# Nanobody interface with a Bacillota anti-sigma factor antagonist

The nanobody covered a mostly helical surface on its target, an anti-sigma factor antagonist from Bacillota. Leucines, isoleucines and small residues made up much of this patch, with lysines among them. All structures and binding effects described here were computed, and none was measured.

Target sequence: MSLNINKTFNNEKNLWEVKLMGEVDIYNANNLKENLNNLLQEKETDIELDCEELEYIDSTGLGVLIGILKKLKNIEKNIIISNPKPNMSKLLRITGLDQIFVMK

Starting nanobody: EVQLVESGGRLVRTGGSLRLSCAASGSTSSIQIMGWFRQAPGKEREVVALIFVLGGVEWHADFVKGRFTISRDNAKNTVYLQMNSLKPEDTAVYYCAAHLRGELKLYWGQGTQVTVSS

A model of the two together, with the target as the first chain:
Amino acid sequence: MSLNINKTFNNEKNLWEVKLMGEVDIYNANNLKENLNNLLQEKETDIELDCEELEYIDSTGLGVLIGILKKLKNIEKNIIISNPKPNMSKLLRITGLDQIFVMK
Amino acid sequence: EVQLVESGGRLVRTGGSLRLSCAASGSTSSIQIMGWFRQAPGKEREVVALIFVLGGVEWHADFVKGRFTISRDNAKNTVYLQMNSLKPEDTAVYYCAAHLRGELKLYWGQGTQVTVSS
């Protein structure tokens, strides 16, 4: 199992477009964290996560996203989650986390 | 299966402090998230704070920002909610909740009543 991360800066929207493909779990959560932190070091702004090809994410992955969001909230920026699969959507809803991310 | 038991809810005055506890028992090795929710009369249950067991990441709802702090005893499956600067709006039944690996539901405690008087 693996995670692939594609990152592109959108100059018109002033945000990072990040596509997550595969799975996020304890074995690759730190890699996700490092990738997102590196983006913020380059430009500290909104991140849009395209989850259309993200087949699985657990609480370890969600914890990484919350850690990043806490940094962004200090500067009034957001994480936008787009195209979450049904199980991810349900996990976000039952935990209330869908209220703190921008959902698309 | 897990069982969650809350304690510590009581009547306090505006500006006061209170600490809630929640002990988990049963199949606790599968717990990935623990947290606190609250439900005031006539309102829907809302998330107050969460803690992610692996890594210890904490999250607090904006309406309790700077006033409430979630914490967990690393050696036990017990979480706490330290509630400071309490307001009448904080009056609610507070519920402990847990999310277990692989499940798409939360386990709930029976709730503990917190009442904040003026």

Numbering runs sequentially along each chain and follows no antibody scheme. Residues are the nanobody's unless assigned to the target.

## CDR2 and neighbouring CDR1

The first design carried E58→R in CDR2, where E58 hydrogen-bonded through its backbone to target K70. It ranked about level with the start and was not kept. Arginine made the same bond, which probably explains why reversing the charge mattered little.

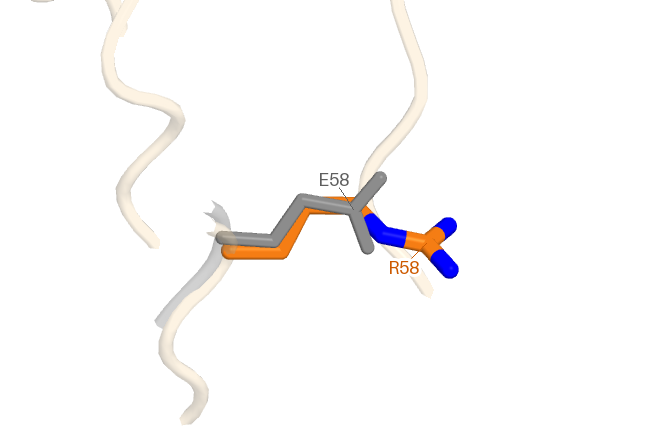
E58→R, with the old side chain gray and the new one orange; target residues, blue in close-ups, are too distant to appear here. Only one of the repeated predictions is pictured each time, with dashes for its possible hydrogen bonds; the text follows the consensus of the predictions, so the two can differ.

L50, also in CDR2, rested against target T95 and L97. With L50→R, the predicted effect was strongly negative. Arginine still touched target L97 and hydrogen-bonded to the target backbone at T95 and G96, but nanobody W59 lost target I66. The bonds probably could not repay the cost of burying a charge.

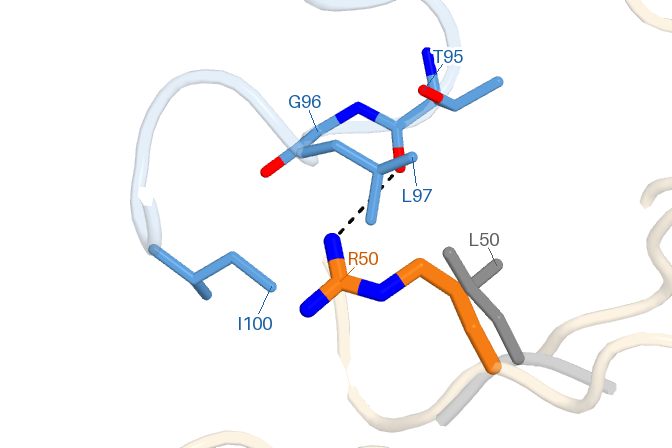
L50→R beside target T95, G96, L97 and I100.

L50→F put an aromatic ring in place of the same leucine. This design ranked lower than the start. The ring met target I66, L97 and I100 but not T95, while nanobody W59 gained target L69, K70 and K73. Despite the added contacts, the extra bulk may have shifted the fit unfavorably.

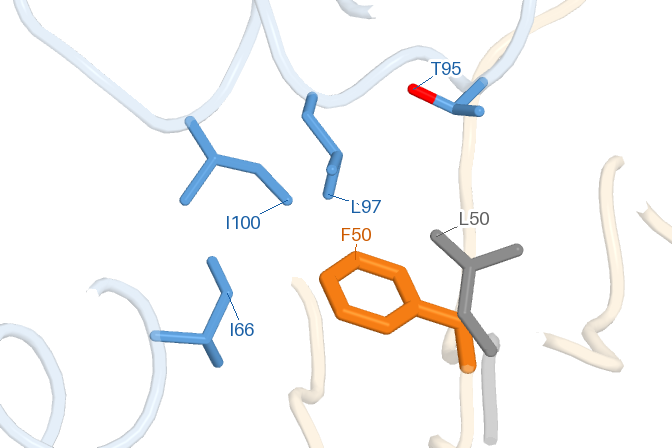
L50→F with target I66, T95, L97 and I100.

In CDR1, I33→Y replaced a side chain that lay against target S59. The substitution was predicted to diminish binding sharply. Tyrosine instead reached target T95 and hydrogen-bonded to its backbone, and nanobody H99 lost target L91. The ring was probably too large for the original space.

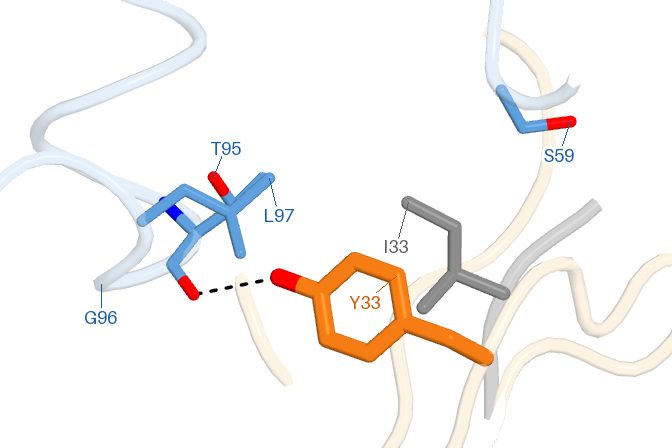
I33→Y near target S59, T95, G96 and L97.

F52→W enlarged the CDR2 ring that spanned target S59, L62, G63, I66 and L97. The predicted effect was neutral, so the start remained the best design so far. Tryptophan kept those contacts and added a hydrogen bond to the backbone of target S59, suggesting that either ring could cover this patch.

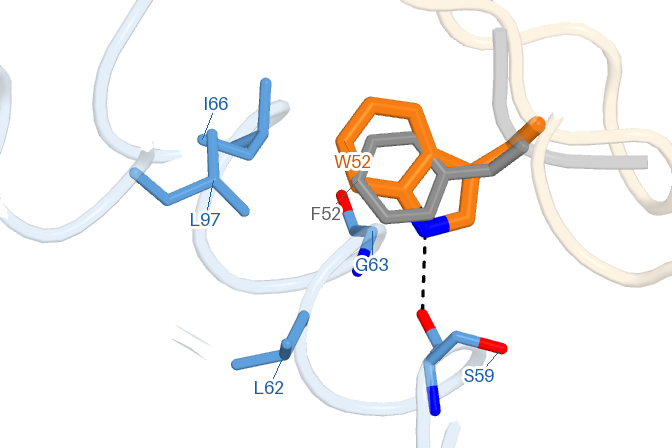
F52→W against target S59, L62, G63, I66 and L97.

G55→I added a side chain at a CDR2 position that had no lasting contact with the target. The design ranked higher and became the best so far. Isoleucine settled onto target G63 and V64, and nanobody H99 gained a hydrogen bond to target S59. Glycine leaves an open spot on a helix surface, which the new nonpolar side chain likely filled.

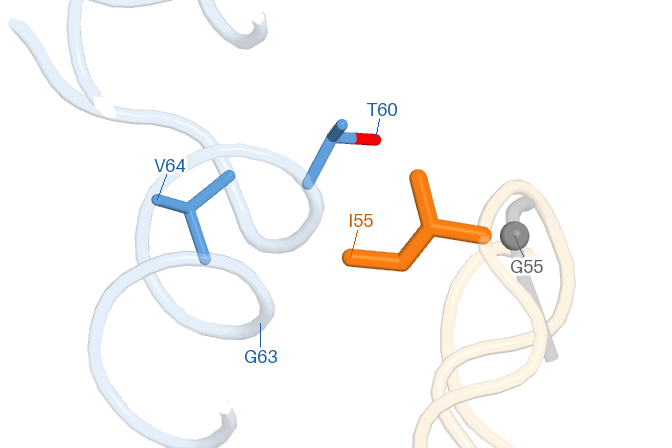
G55→I beside target T60, G63 and V64.

## CDR2 along the target helices, with CDR3 alongside

With I55 in place, F52 touched target L62, G63, I66 and L97. F52→S was predicted to destabilize the complex severely. No reliable binding geometry emerged, so serine's contacts could not be described. A small polar group presumably could not replace the ring's broad hydrophobic surface.

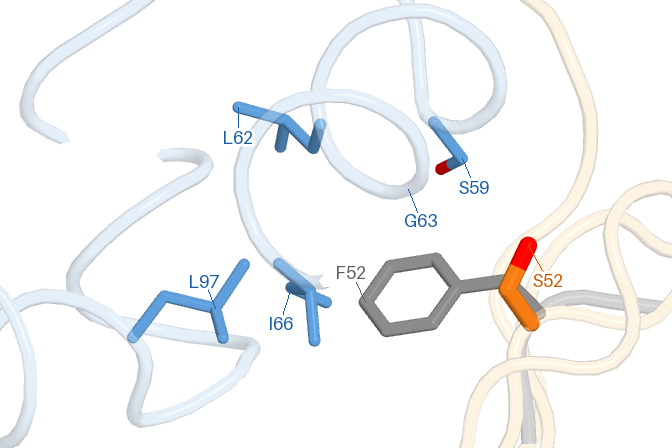
F52→S with target S59, L62, G63, I66 and L97.

F52→D/L104→Y changed that same ring together with a CDR3 leucine that leaned on target K90. The pair ranked far below the best design so far, and again the nanobody could not be placed with confidence. A carboxylate would suit the nonpolar patch poorly, but the tyrosine's share in the result could not be separated.

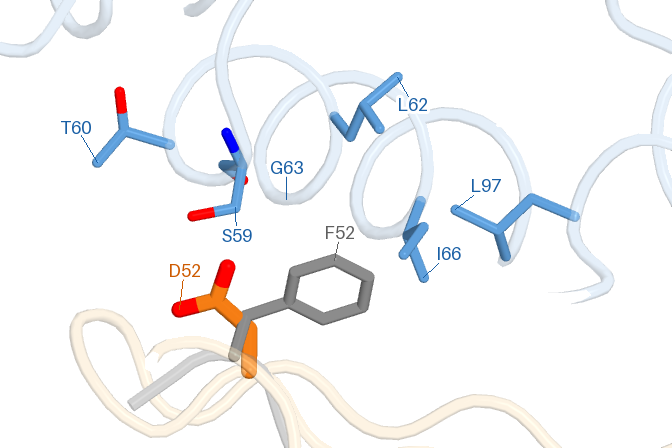
F52→D near target S59, L62, G63, I66 and L97.

L50→V/I55→L altered the side chains touching target L97 and target G63 and V64, respectively. Conservative as both substitutions were, their joint predicted effect was strongly negative. V50 only grazed target T95 and L97, whereas L55 kept isoleucine's partners. Target S59 gained contact with nanobody F52 but lost its hydrogen bond to nanobody H99. Valine's shorter reach was a plausible cause, though neither substitution was tried alone.

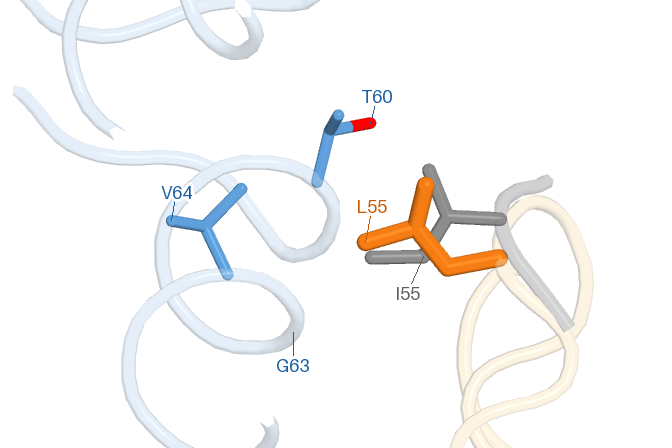
I55→L beside target T60, G63 and V64.

In I55→R/R101→L, the isoleucine on target G63 and V64 was replaced along with a CDR3 arginine that formed a salt bridge to target D58. The design ranked lower. R55 hydrogen-bonded to target N30 instead, L101 only brushed target Y56 and D58, and nanobody L54 picked up target I26. Losing the hydrophobic contact, the salt bridge or both could account for the drop.

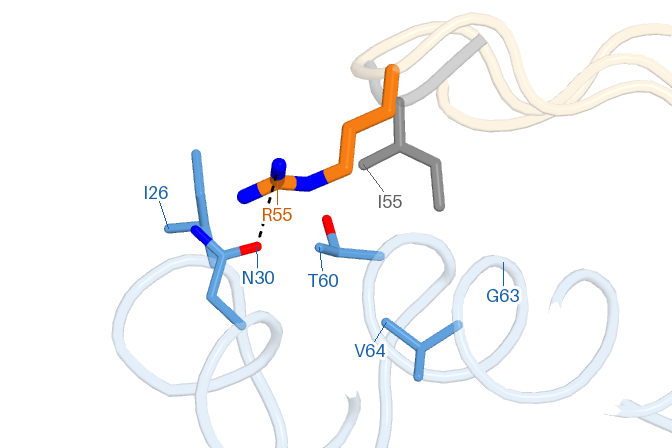
I55→R with target I26, N30, T60, G63 and V64.

I55→H exchanged the same isoleucine for a polar ring, and was predicted to diminish binding. Histidine left target G63 and V64 for target T60, touching it and hydrogen-bonding to its backbone. Nanobody F52 and L54 gained target S59 and I26, respectively, while nanobody H99 lost its bond to target S59. Polar contact seemed a poor trade for nonpolar cover here.

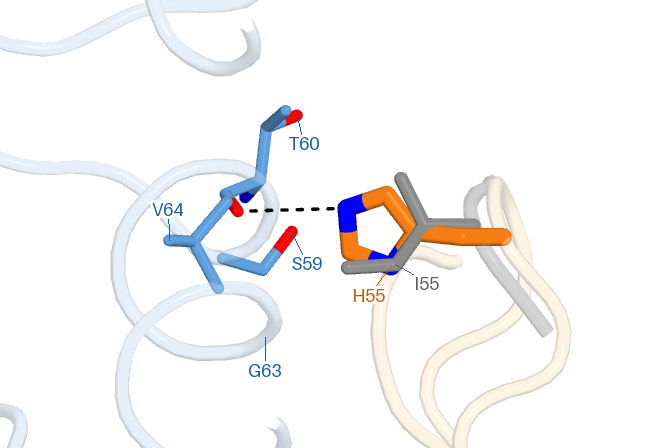
I55→H near target S59, T60, G63 and V64.

L50→N swapped the leucine on target L97 for an amide of similar size. It ranked far lower, leaving G55→I as the only substitution carried forward at this stage. Asparagine hydrogen-bonded to the backbone of target T95 but gave up target L97. Nanobody I55 also lost target V64, and nanobody H99 its bond to target S59. As with arginine at this position, a hydrogen bond apparently could not replace hydrophobic packing.

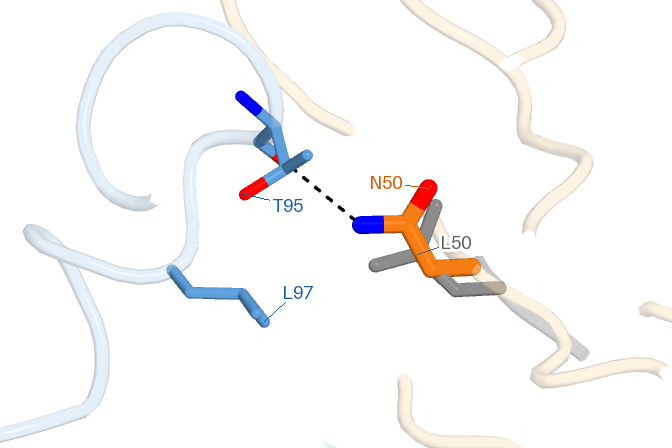
L50→N beside target T95 and L97.

## The target helix from S59 to K70

I33→V shortened the CDR1 side chain next to target S59. It was predicted to boost binding and joined G55→I in the best design so far. Valine itself scarcely reached target S59, but nanobody Q32, F52 and L54 gained contact with target D58, S59 and I26, respectively. A smaller residue may have let the surrounding loops sit closer, consistent with the poor showing of tyrosine.

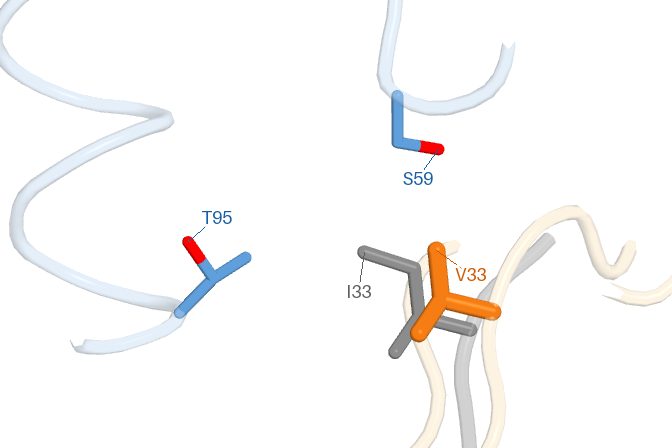
I33→V with target S59 and T95.

E58→I placed a branched hydrophobic residue at the position whose backbone bonded to target K70. Predicted binding was essentially unchanged, and glutamate was retained. The bond persisted, as expected of an interaction made by the main chain.

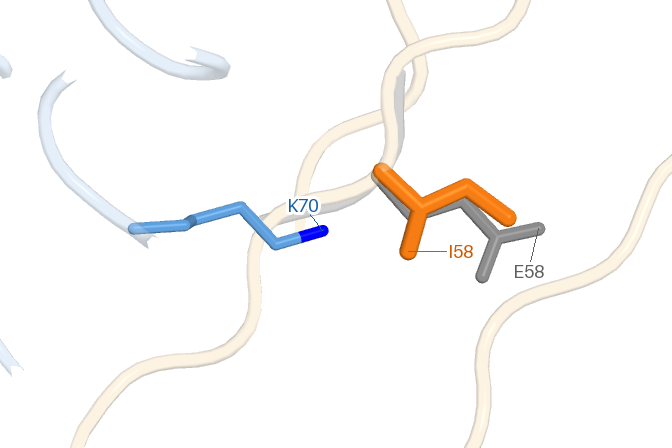
E58→I near target K70.

F52→L removed the ring then lying across target S59, L62, G63, I66 and L97. This design ranked far lower. Leucine kept target S59, L62 and I66 but missed G63 and L97. Nanobody Q32 lost its contact with target D58 and its hydrogen bonds to target D58 and S59, and simply rested against the serine. Nanobody V57 gained target G63, and nanobody L104 a backbone hydrogen bond to target K90. Hydrophobicity alone appeared insufficient without the breadth of an aromatic ring.

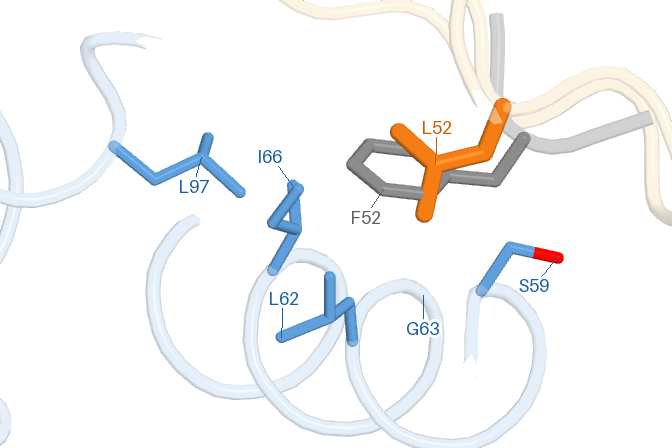
F52→L against target S59, L62, G63, I66 and L97.

## CDR3 and the polar contacts of CDR1 and CDR2

L106→I moved the branch point of a CDR3 side chain touching target I94. The predicted effect was negative. Isoleucine still met target I94, while nanobody F52 lost target L62. The local contacts did not explain the result, although a small shift of the whole nanobody might.

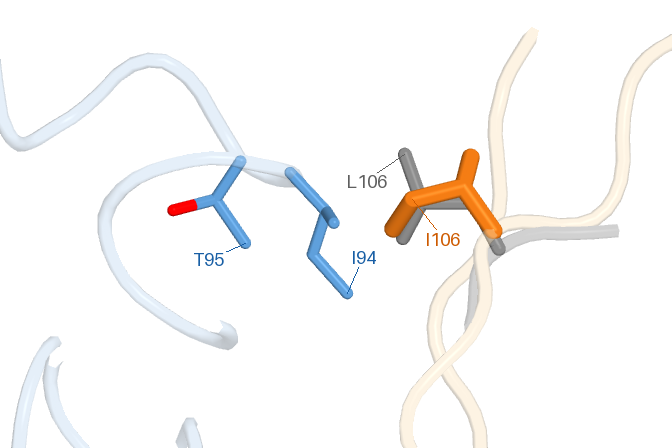
L106→I beside target I94 and T95.

E58→Y introduced a ring at the site of the backbone bond to target K70. The design ranked about the same as the best so far and was not carried forward. Tyrosine preserved the bond, again suggesting that this side chain contributed little.

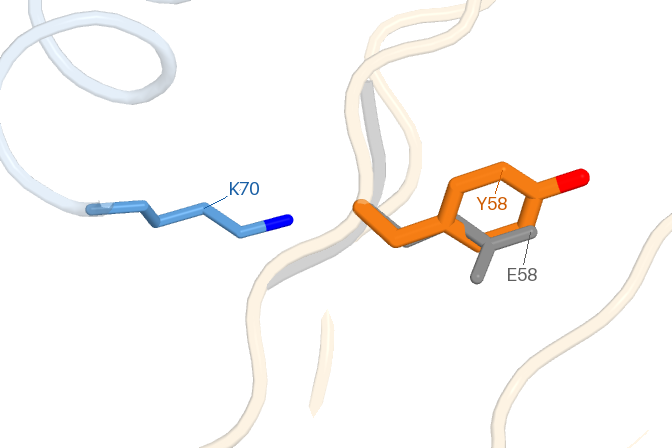
E58→Y near target K70.

Q32→R/H99→M changed CDR1 and CDR3 together. Q32 had touched target D58 and hydrogen-bonded to target D58 and S59, including the serine's backbone. H99 had bonded to target S59 and lain against both it and target L91. The pair was predicted to stabilize the complex and was kept. R32 only skimmed target S59 and T60, while M99 nestled against target L91 and I94. Nanobody V57 gained target G67, whereas nanobody F52 and L106 lost target S59 and I94, respectively. Flexible, nonpolar methionine may have suited its aliphatic partners, but neither substitution could be credited alone.

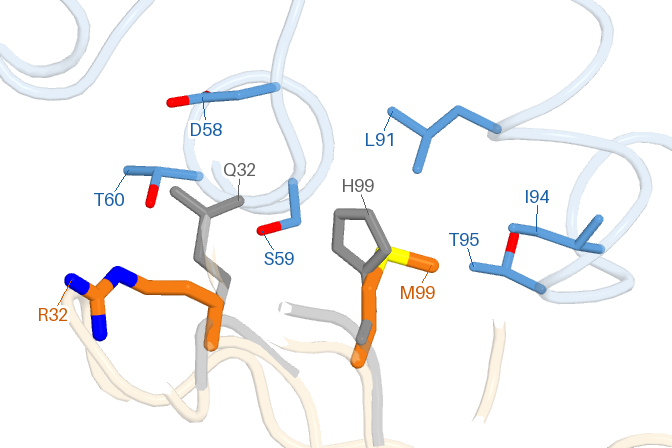
Q32→R/H99→M with target D58, S59, T60, L91, I94 and T95.

## The whole interface

The best design overall carried Q32→R/I33→V/G55→I/H99→M. It ranked far higher than the start, and its interface was predicted with confidence.

Final nanobody: EVQLVESGGRLVRTGGSLRLSCAASGSTSSIRVMGWFRQAPGKEREVVALIFVLIGVEWHADFVKGRFTISRDNAKNTVYLQMNSLKPEDTAVYYCAAMLRGELKLYWGQGTQVTVSS

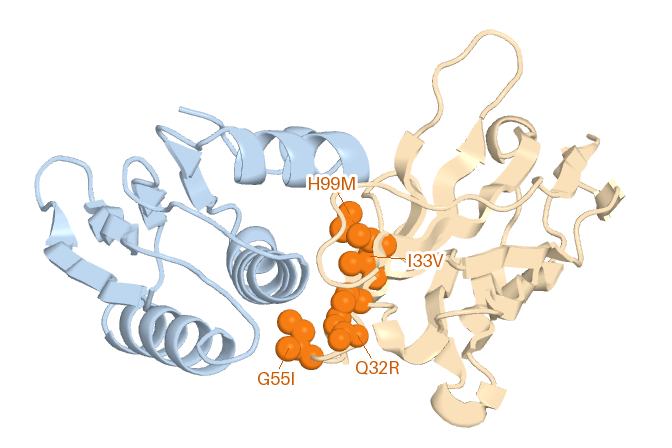
The final complex, with the target pale blue, the nanobody pale orange and the side chains that differ from the start shown as orange spheres.

CDR2 carried most of this interface. L50 lay on target L97, F52 on target L62, G63 and I66, and I55 on target G63 and V64. Around them, L54 met target I26, V57 met target I66 and G67, and W59 met target I66, L97 and I100. In CDR3, M99 and L104 shared target L91 and I94, with L104 also reaching target K90. Framework residues F37 and V47 touched target T95 and G96, respectively.

The predictions favor a closely fitted hydrophobic face on the nanobody: an aromatic ring at 52, leucine at 50, isoleucine at 55, a compact valine at 33 and leucine over isoleucine at 106. They favor methionine at 99 with arginine at 32, assessed only as a pair. Position 58 tolerates varied side chains, apparently because it binds through its backbone. The predictions argue against removing the ring at 52, adding bulk at 33 or 50, and placing polar or charged groups at 50 or 55, even where these form new hydrogen bonds.